The target is a permuted papain-like amidase of the YaeF/Yiix C92 family.

Target sequence: MRHRLASVVGAALSLALTLNASTPASHVLRGPILAVPGDIQVGDWIFRGGISSDSRWIRAFSGSAFSHVGIVVQTTPHILIAHATTDDDPTNPDQVIFTGWDAFASAEVADRLAVARPLFMNAAQRIASAHHAAARLGERFLLTGRNSSPLYCTTLLLDAVQAQTDFNPSWQLLDLPVLGGEYLFPKALAQTDLHWIAGTADAP

Starting minibinder sequence: MKTEKEKAYEKFKKLVKEYKEKYGKKKKIYIQKPPGEDSFYVNVPKSAYPEELLKKLEENGFEVSEFESEDKVVYKAVPKEEER

The two are predicted to dock like this:
């Protein structure tokens, strides 16, 4: 119990990478904070900044507008995003899930959204990376250090890209009692060589 | 009160369970129904004879497409409209 309070950064890291949703209120339908970009493609990355207190803490801690990231795996008939998350879908907690645009970009869970295209990969590689991430559907969310086979939002994308090409984003060393080791923040992916497609007015 | 989509999902789950019993024992097999979608998804390892699940779904009223990686496949199953 004391450990949970002292582990705010560790819990916040997990929350920043995955938490941006609760079950929407049954009678509230909110439009997304960003309209679907007309040129969105399979393989695009969707960065999200959550509005929960844990997400805001992680955003402030990392110095980034973003607490979470997913990858587009389908554009028709509807956009689907693959991401490793803890509570975006209460019926499928703590796993890789597919989430529609309206739920992923809901004003109930986020105040920032940005779409980027990793043009350091060609179109076939971007599609293959999306399929790699999609093929992990249902695998367990694992907030572990770099060398312990992690599976959280950024590492899902890392693994998918590394199947296609050399890709070496900057890992952050954490020296905390519960979360010792290297962890990959959404900011580290956002700082790679990306072509930015669209974003909310306050997105970097 | 079960809708057509809820009935289709129960059928999908049953077919996956039957497949798992025959071909996927001790294998990690995951199913999901994303909110707001008329599609059902199942992730199976390529070592579990995924073609048998594909056949079973297609024979039982689903249109199926796939995503795959080196060692796994995800089937996207869409219930076909009944011809009545």
């Amino acid at each position: 119990m004391r450990h949970r309070l002292a582990s705010v950064v560790g819990a916040a890291l997990s929350l920043a990478l995955t938490l941006n949703a609760s079950t929407p209120a049954s009678h509230v339908l909110r439009g997304p904070i960003l309209a679907v970009p007309g040129d969105i493609q399979v393989g695009d990355w969707i960065f999200r900044g959550g509005i929960s207190s844990d997400s805001r803490w992680i955003r402030a801690f990392s110095g980034s507008a973003f607490s979470h990231v997913g990858i587009v795996v389908q554009t028709t008939p509807h956009i689907l995003i693959a991401h490793a998350t803890t509570d975006d879908d209460p019926t499928n907690p703590d796993q890789v899930i597919f989430t529609g645009w309206d739920a992923f970009a809901s004003a109930e869970v986020a105040d920032r959204l940005a779409v980027a295209r990793p043009l350091f990969m060609n179109a076939a590689q971007r599609i293959a990376s999306a399929h790699h991430a999609a093929a992990r559907l249902g695998e367990r969310f694992l907030l572990t250090g770099r060398n312990s086979s992690p599976l959280y939002c950024t590492t899902l994308l890392l693994d998918a890209v590394q199947a296609q090409t050399d890709f070496n984003p900057s890992w952050q060393l954490l020296d905390l009692p519960v979360l010792g080791g290297e962890y990959l923040f959404p900011k580290a992916l956002a700082q790679t060589d990306l072509h930015w497609i669209a974003g909310t007015a306050d997105a970097p | 009160m079960k809708t057509e989509k809820e009935k289709a999902y129960e059928k999908f789950k049953k077919l996956v369970k039957e497949y798992k019993e025959k071909y996927g024992k001790k294998k990690k097999i995951y199913i999901q129904k994303p909110p707001g979608e008329d599609s059902f998804y199942v992730n199976v390892p390529k070592s579990a004879y995924p073609e048998e699940l594909l056949k079973k779904l297609e024979e039982n009223g689903f249109e199926v497409s796939e995503f795959e990686s080196e060692d796994k496949v995800v089937y996207k199953a869409v219930p076909k409209e009944e011809e009545r």

Every binding effect described here, like every structure, is a computational prediction rather than a measurement.

## Round 1: V74→A

If V74→A is introduced into the binder, the predicted verdict for binding is impairment. V74, on the third strand, rests against the target's A135 and L137. Alanine is probably too short to cover this nonpolar patch, although the variant cannot be placed reliably on the target. The starting design is kept.

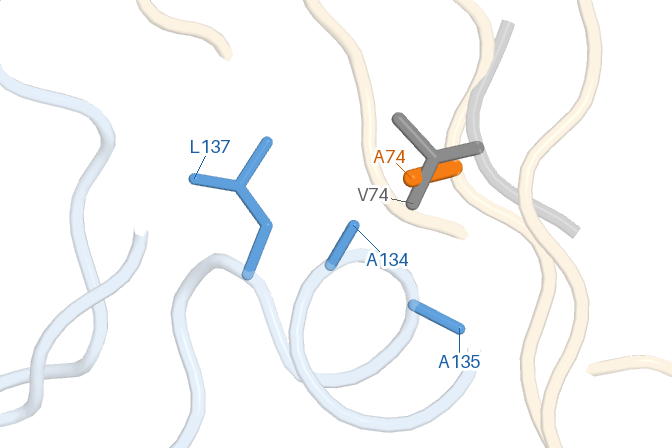
V74→A, with the old side chain in gray, the new one in orange, and target residues A134, A135 and L137 in blue. Each close-up shows one of several predicted models, with close polar atoms joined by dashes; a bond that most other predictions lack is treated as absent in the text.

## Round 2: N43→Q and V74→F

With N43→Q and V74→F together, predicted binding goes down sharply. The binder's N43, on the first strand, hydrogen-bonds to the target backbone at A135 and L137, the residues that V74 also touches. Larger side chains may crowd this shared spot, but no dependable complex emerges, and neither mutation can be blamed alone. Both are dropped.

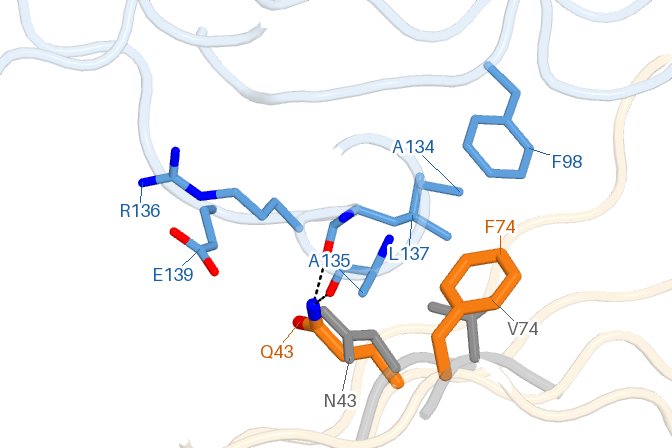
N43→Q and V74→F near target residues F98, A135, L137 and E139.

## Round 3: K72→V

Engagement of the target by the K72→V variant is predicted to wane. K72, on the binder's third strand, forms a salt bridge with the target's E139; valine's contacts are uncertain. A long, positive side chain may suit this location better than a short, nonpolar one. Lysine stays.

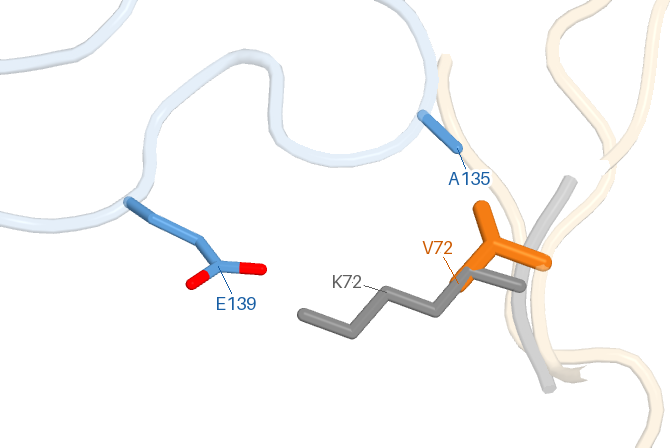
K72→V near target residues A135 and E139.

## Round 4: Y30→W

The binder bearing Y30→W is expected to stick to the target less well than the best design so far. Its loop residue Y30 lies along the target's L137, G138 and E139. The larger indole may be hard to fit so near the target backbone, though no trustworthy placement confirms this. The mutation is discarded.

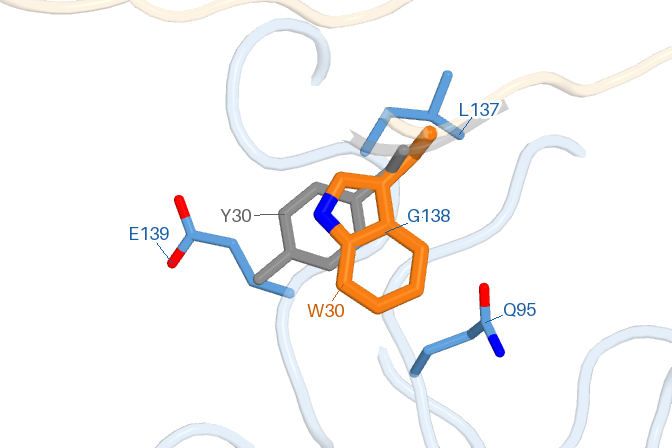
Y30→W near target residues Q95, L137, G138 and E139.

## Round 5: E37→K

E37→K produces much looser computed binding than the best design so far. From a binder loop, E37 hydrogen-bonds to the target's H78 and touches L80. Lysine reverses the charge and cannot accept a hydrogen bond, which may explain why the variant finds no settled position. Glutamate is retained.

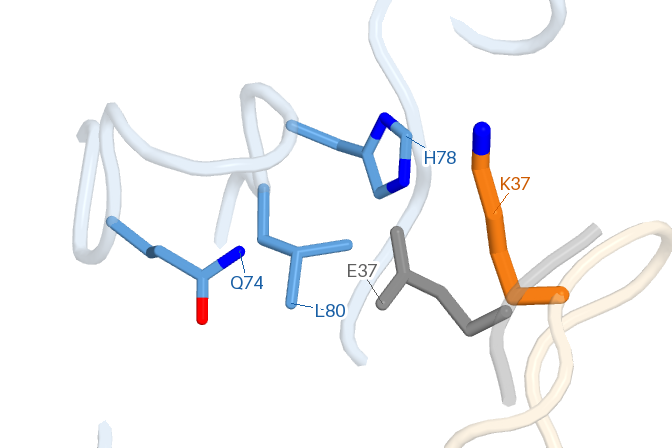
E37→K near target residues Q74, H78 and L80.

## Round 6: Q32→K

If Q32→K is introduced, the prediction is severely impaired binding. The binder's loop residue Q32 nestles among the target's N92, I97 and L137, hydrogen-bonding to Q95 and the backbone of V96. An amide both donates and accepts hydrogen bonds, so lysine, a charged donor, probably cannot replace it. The variant has no reliable bound structure and is set aside.

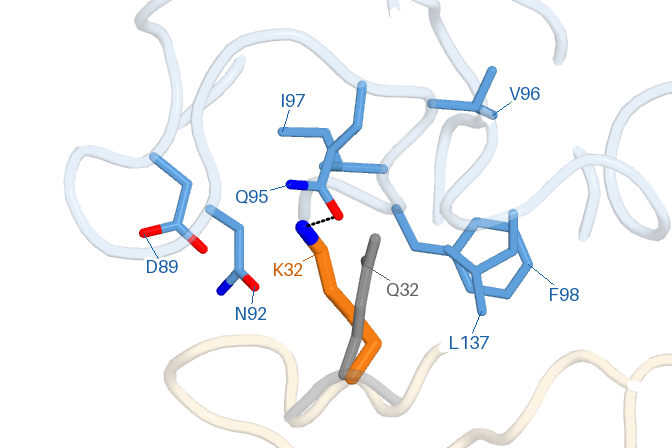
Q32→K near target residues N92, Q95, V96, I97 and L137.

## Round 7: I31→T and Q32→I

With I31→T and Q32→I, modelled binding goes down steeply. The binder's I31 only grazes the target's N92, whereas replacing Q32 removes the amide that bonds to Q95 and V96. That loss is the likelier cause, but the mutations are not separated and the new contacts are unresolved. Neither is kept.

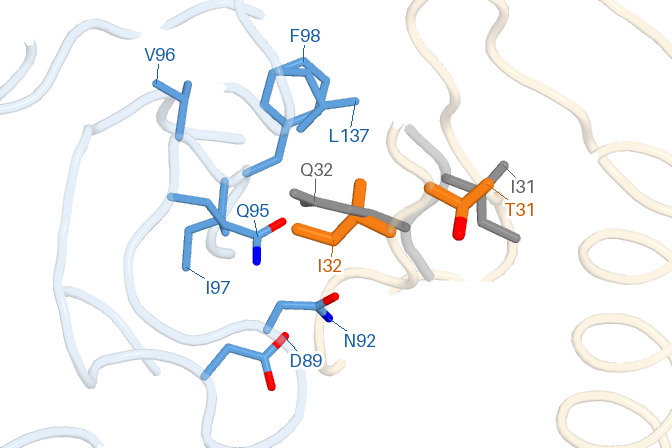
I31→T and Q32→I near target residues N92, Q95, V96 and I97.

## Round 8: Y41→F

Engagement of the target by the Y41→F variant is predicted to intensify. Y41, on the binder's first strand, lies against the target's L80 and F98. Phenylalanine keeps these partners and also reaches L137, suggesting that this hydrophobic patch prefers a ring without a hydroxyl. The variant becomes the best design so far.

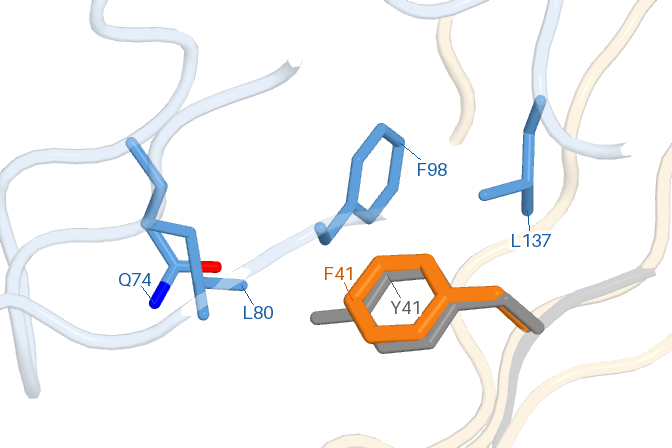
Y41→F near target residues Q74, L80, F98 and L137.

## Round 9: Y30→P

The binder bearing Y30→P is expected to stick better than the best design so far. By now its Y30 leans only on the target's G138, and proline does the same. The contacts do not explain the gain, though proline may stiffen the loop in a useful shape. The mutation is carried forward.

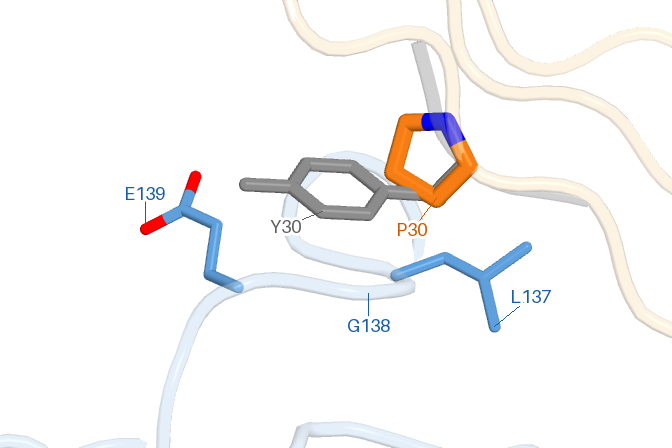
Y30→P near target residues L137, G138 and E139.

## Round 10: P34→L

P34→L produces looser predicted binding. The binder's loop residue P34 just brushes the target's L80 and F98. Leucine makes firmer contact with F98, as does the binder's V74, but its E37 parts from the target's L80 and its F67 from H131. Local packing seems to come at the expense of the wider fit, and proline stays.

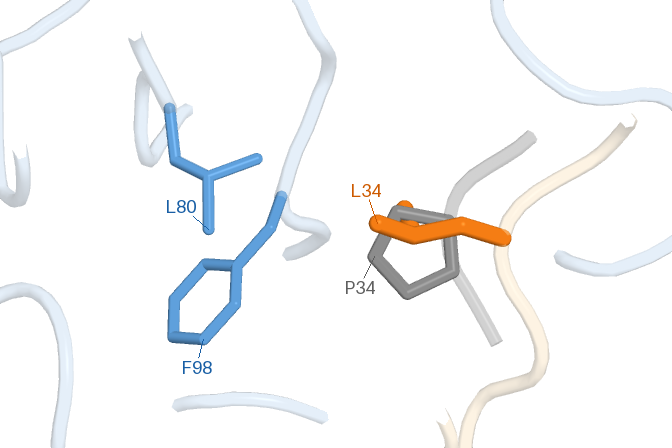
P34→L near target residues L80 and F98.

## Round 11: S69→D

If S69→D is introduced, the computed verdict for binding is improvement. In a binder loop, S69 scarcely reaches the target's A135, while aspartate settles against both H132 and A135. A carboxylate plausibly suits the neighboring histidine. Elsewhere, the binder's P35 meets the target's D89, and K72 loses its salt bridge to the target's E139. The mutation is kept.

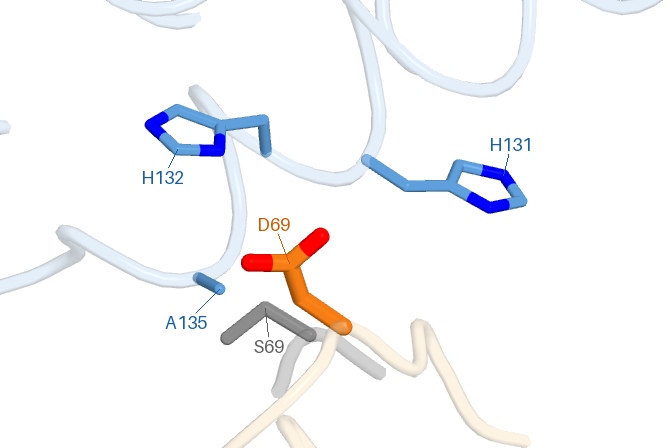
S69→D near target residues H131, H132 and A135.

## Round 12: Y19→F

With Y19→F, predicted binding stays about where it was. Neither ring at this position on the binder's first helix makes lasting contact with the target. The salt bridge from the binder's K72 to the target's E139 returns without evident benefit. The best design so far is unchanged.

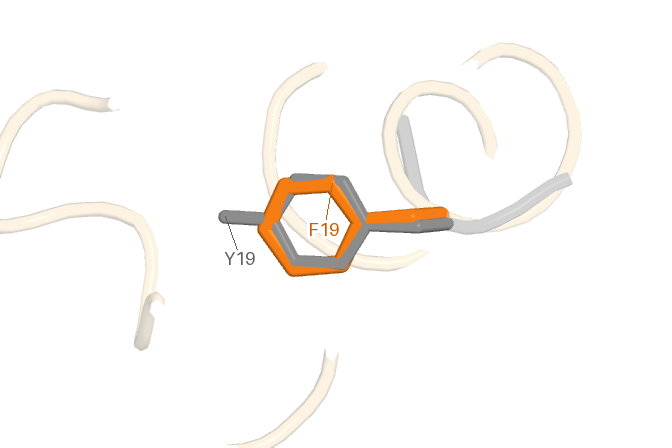
Y19→F, with no target residue close enough to be drawn.

## Round 13: Y19→F and K72→R

Engagement of the target by the variant with Y19→F and K72→R is predicted to strengthen. The binder's F19 remains away from the interface. Its K72 skims the target's A135 and E139, and arginine skims only A135. Since Y19→F alone changes little, K72→R probably supplies the gain, although the contacts do not show how. Both mutations are carried forward.

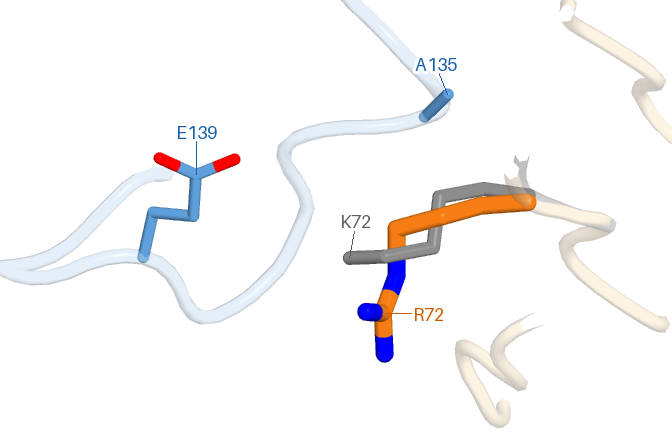
K72→R near target residues A135 and E139.

## Round 14: F67→M

The binder bearing F67→M is expected to hold the target better than the best design so far. F67, on its second strand, touches the target's V73, H131 and A134. Methionine exchanges V73 for F98, and the binder's N43 regains packing against the target's L137. A flexible nonpolar chain may follow this surface better than a rigid ring. Methionine is adopted.

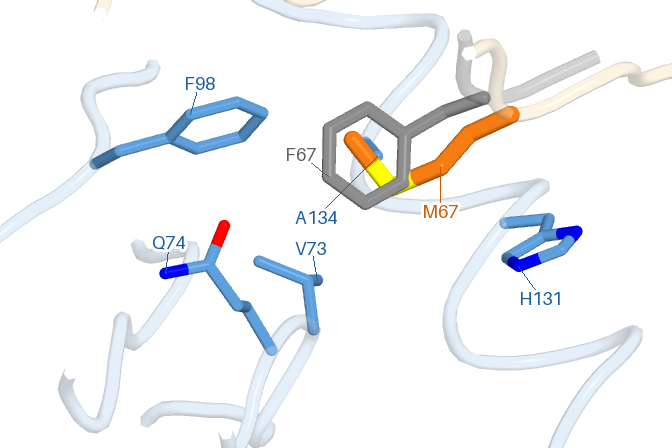
F67→M near target residues V73, F98, H131 and A134.

## Round 15: E37→G

E37→G produces looser modelled binding. Glycine gives up the glutamate's hydrogen bond to the target's H78 and its packing against H78 and L80. The binder's D69 also loses a hydrogen bond to the target's H132. Together with E37→K, this suggests that H78 favors an acceptor within reach. Glutamate stays.

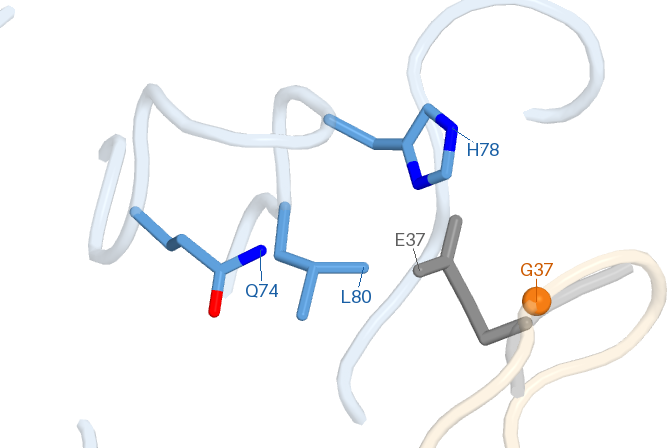
E37→G near target residues Q74, H78 and L80.

## Round 16: E68→P

If E68→P is introduced, the predicted verdict for binding is essentially no change. At this position on the binder's second strand, glutamate and proline alike only graze the target's H131, so the side chain appears to contribute little. The mutation is not taken up.

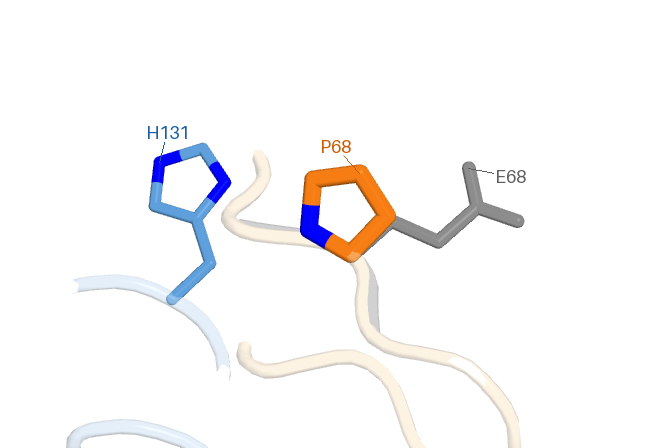
E68→P near target residue H131.

## Round 17: N43→R

With N43→R, computed binding goes down. Arginine keeps the hydrogen bond to the target's L137 backbone, touches A135 and forms a salt bridge with E139, but loses asparagine's bond to the A135 backbone and its packing against L137. The binder's R72 also gains bonds to the A135 backbone and E139. The compact amide's fit apparently outweighs the added charge pairing, and asparagine is retained.

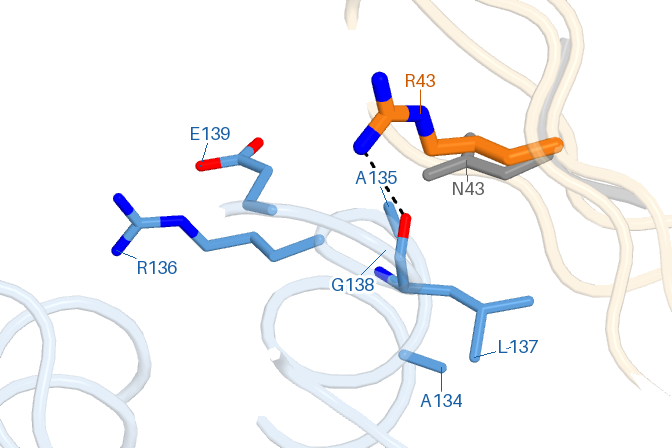
N43→R near target residues A135, L137 and E139.

## Round 18: F41→H

Engagement of the target by the F41→H variant is predicted to wane greatly. The binder's F41 covers the target's L80 and F98, whereas histidine yields no convincing bound arrangement. A smaller, polar ring is probably a poor match for this hydrophobic patch, in keeping with the advantage of phenylalanine over tyrosine. The mutation is rejected.

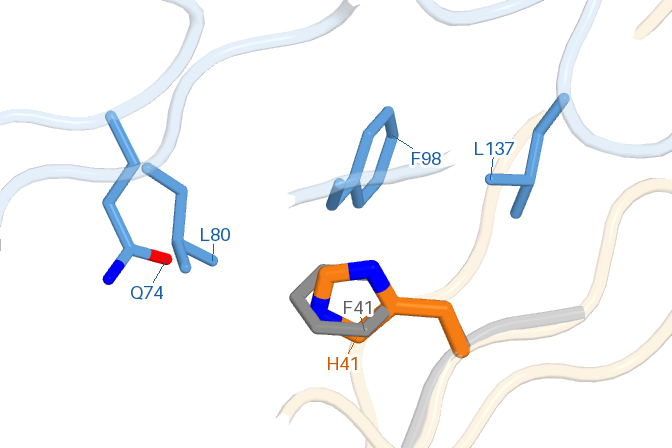
F41→H, laid onto the earlier design's pose, near target residues Q74, L80, F98 and L137.

## What the target wants from a binder

The best design overall carries Y19→F, Y30→P, Y41→F, F67→M, S69→D and K72→R. It is predicted to bind far better than the start, with a confidently modelled interface.

Final sequence: MKTEKEKAYEKFKKLVKEFKEKYGKKKKIPIQKPPGEDSFFVNVPKSAYPEELLKKLEENGFEVSEMEDEDRVVYKAVPKEEER

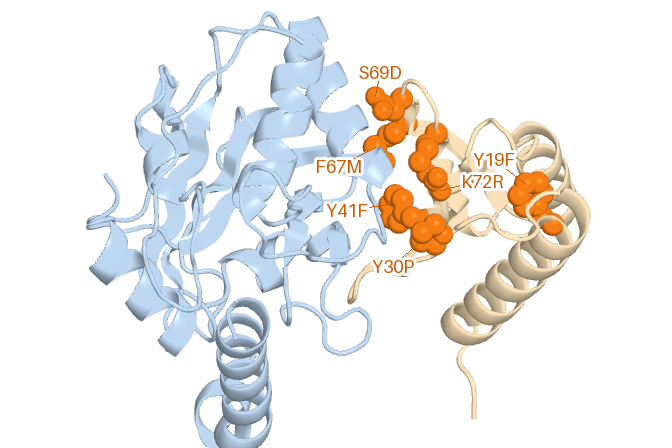
The final complex, with the target in pale blue, the binder in pale orange, and side chains that differ from the start as orange spheres.

The predictions favor nonpolar cover for the target's F98 and its neighbors, supplied by the binder's F41, M67 and V74, with prolines at loop positions 30 and 34. Around this they favor well-fitted polar groups: the amide of Q32 for the target's Q95 and the backbone of V96 and F98, the amide of N43 for the backbone of A135 and L137, and the carboxylates of E37 and D69 for the target's H78 and H132. Arginine is preferred at binder position 72, and the binder's K76, though never varied, hydrogen-bonds to the target's Q74.

In the binder, the predictions disfavor a polar ring at 41, added bulk at 30, leucine at 34, a shorter side chain at 74, loss of the acid at 37, and positive charge at 32, 37 or 43. Salt bridges to the target's E139 bring no consistent predicted benefit, and appear to matter less than close nonpolar packing and well-placed hydrogen bonds.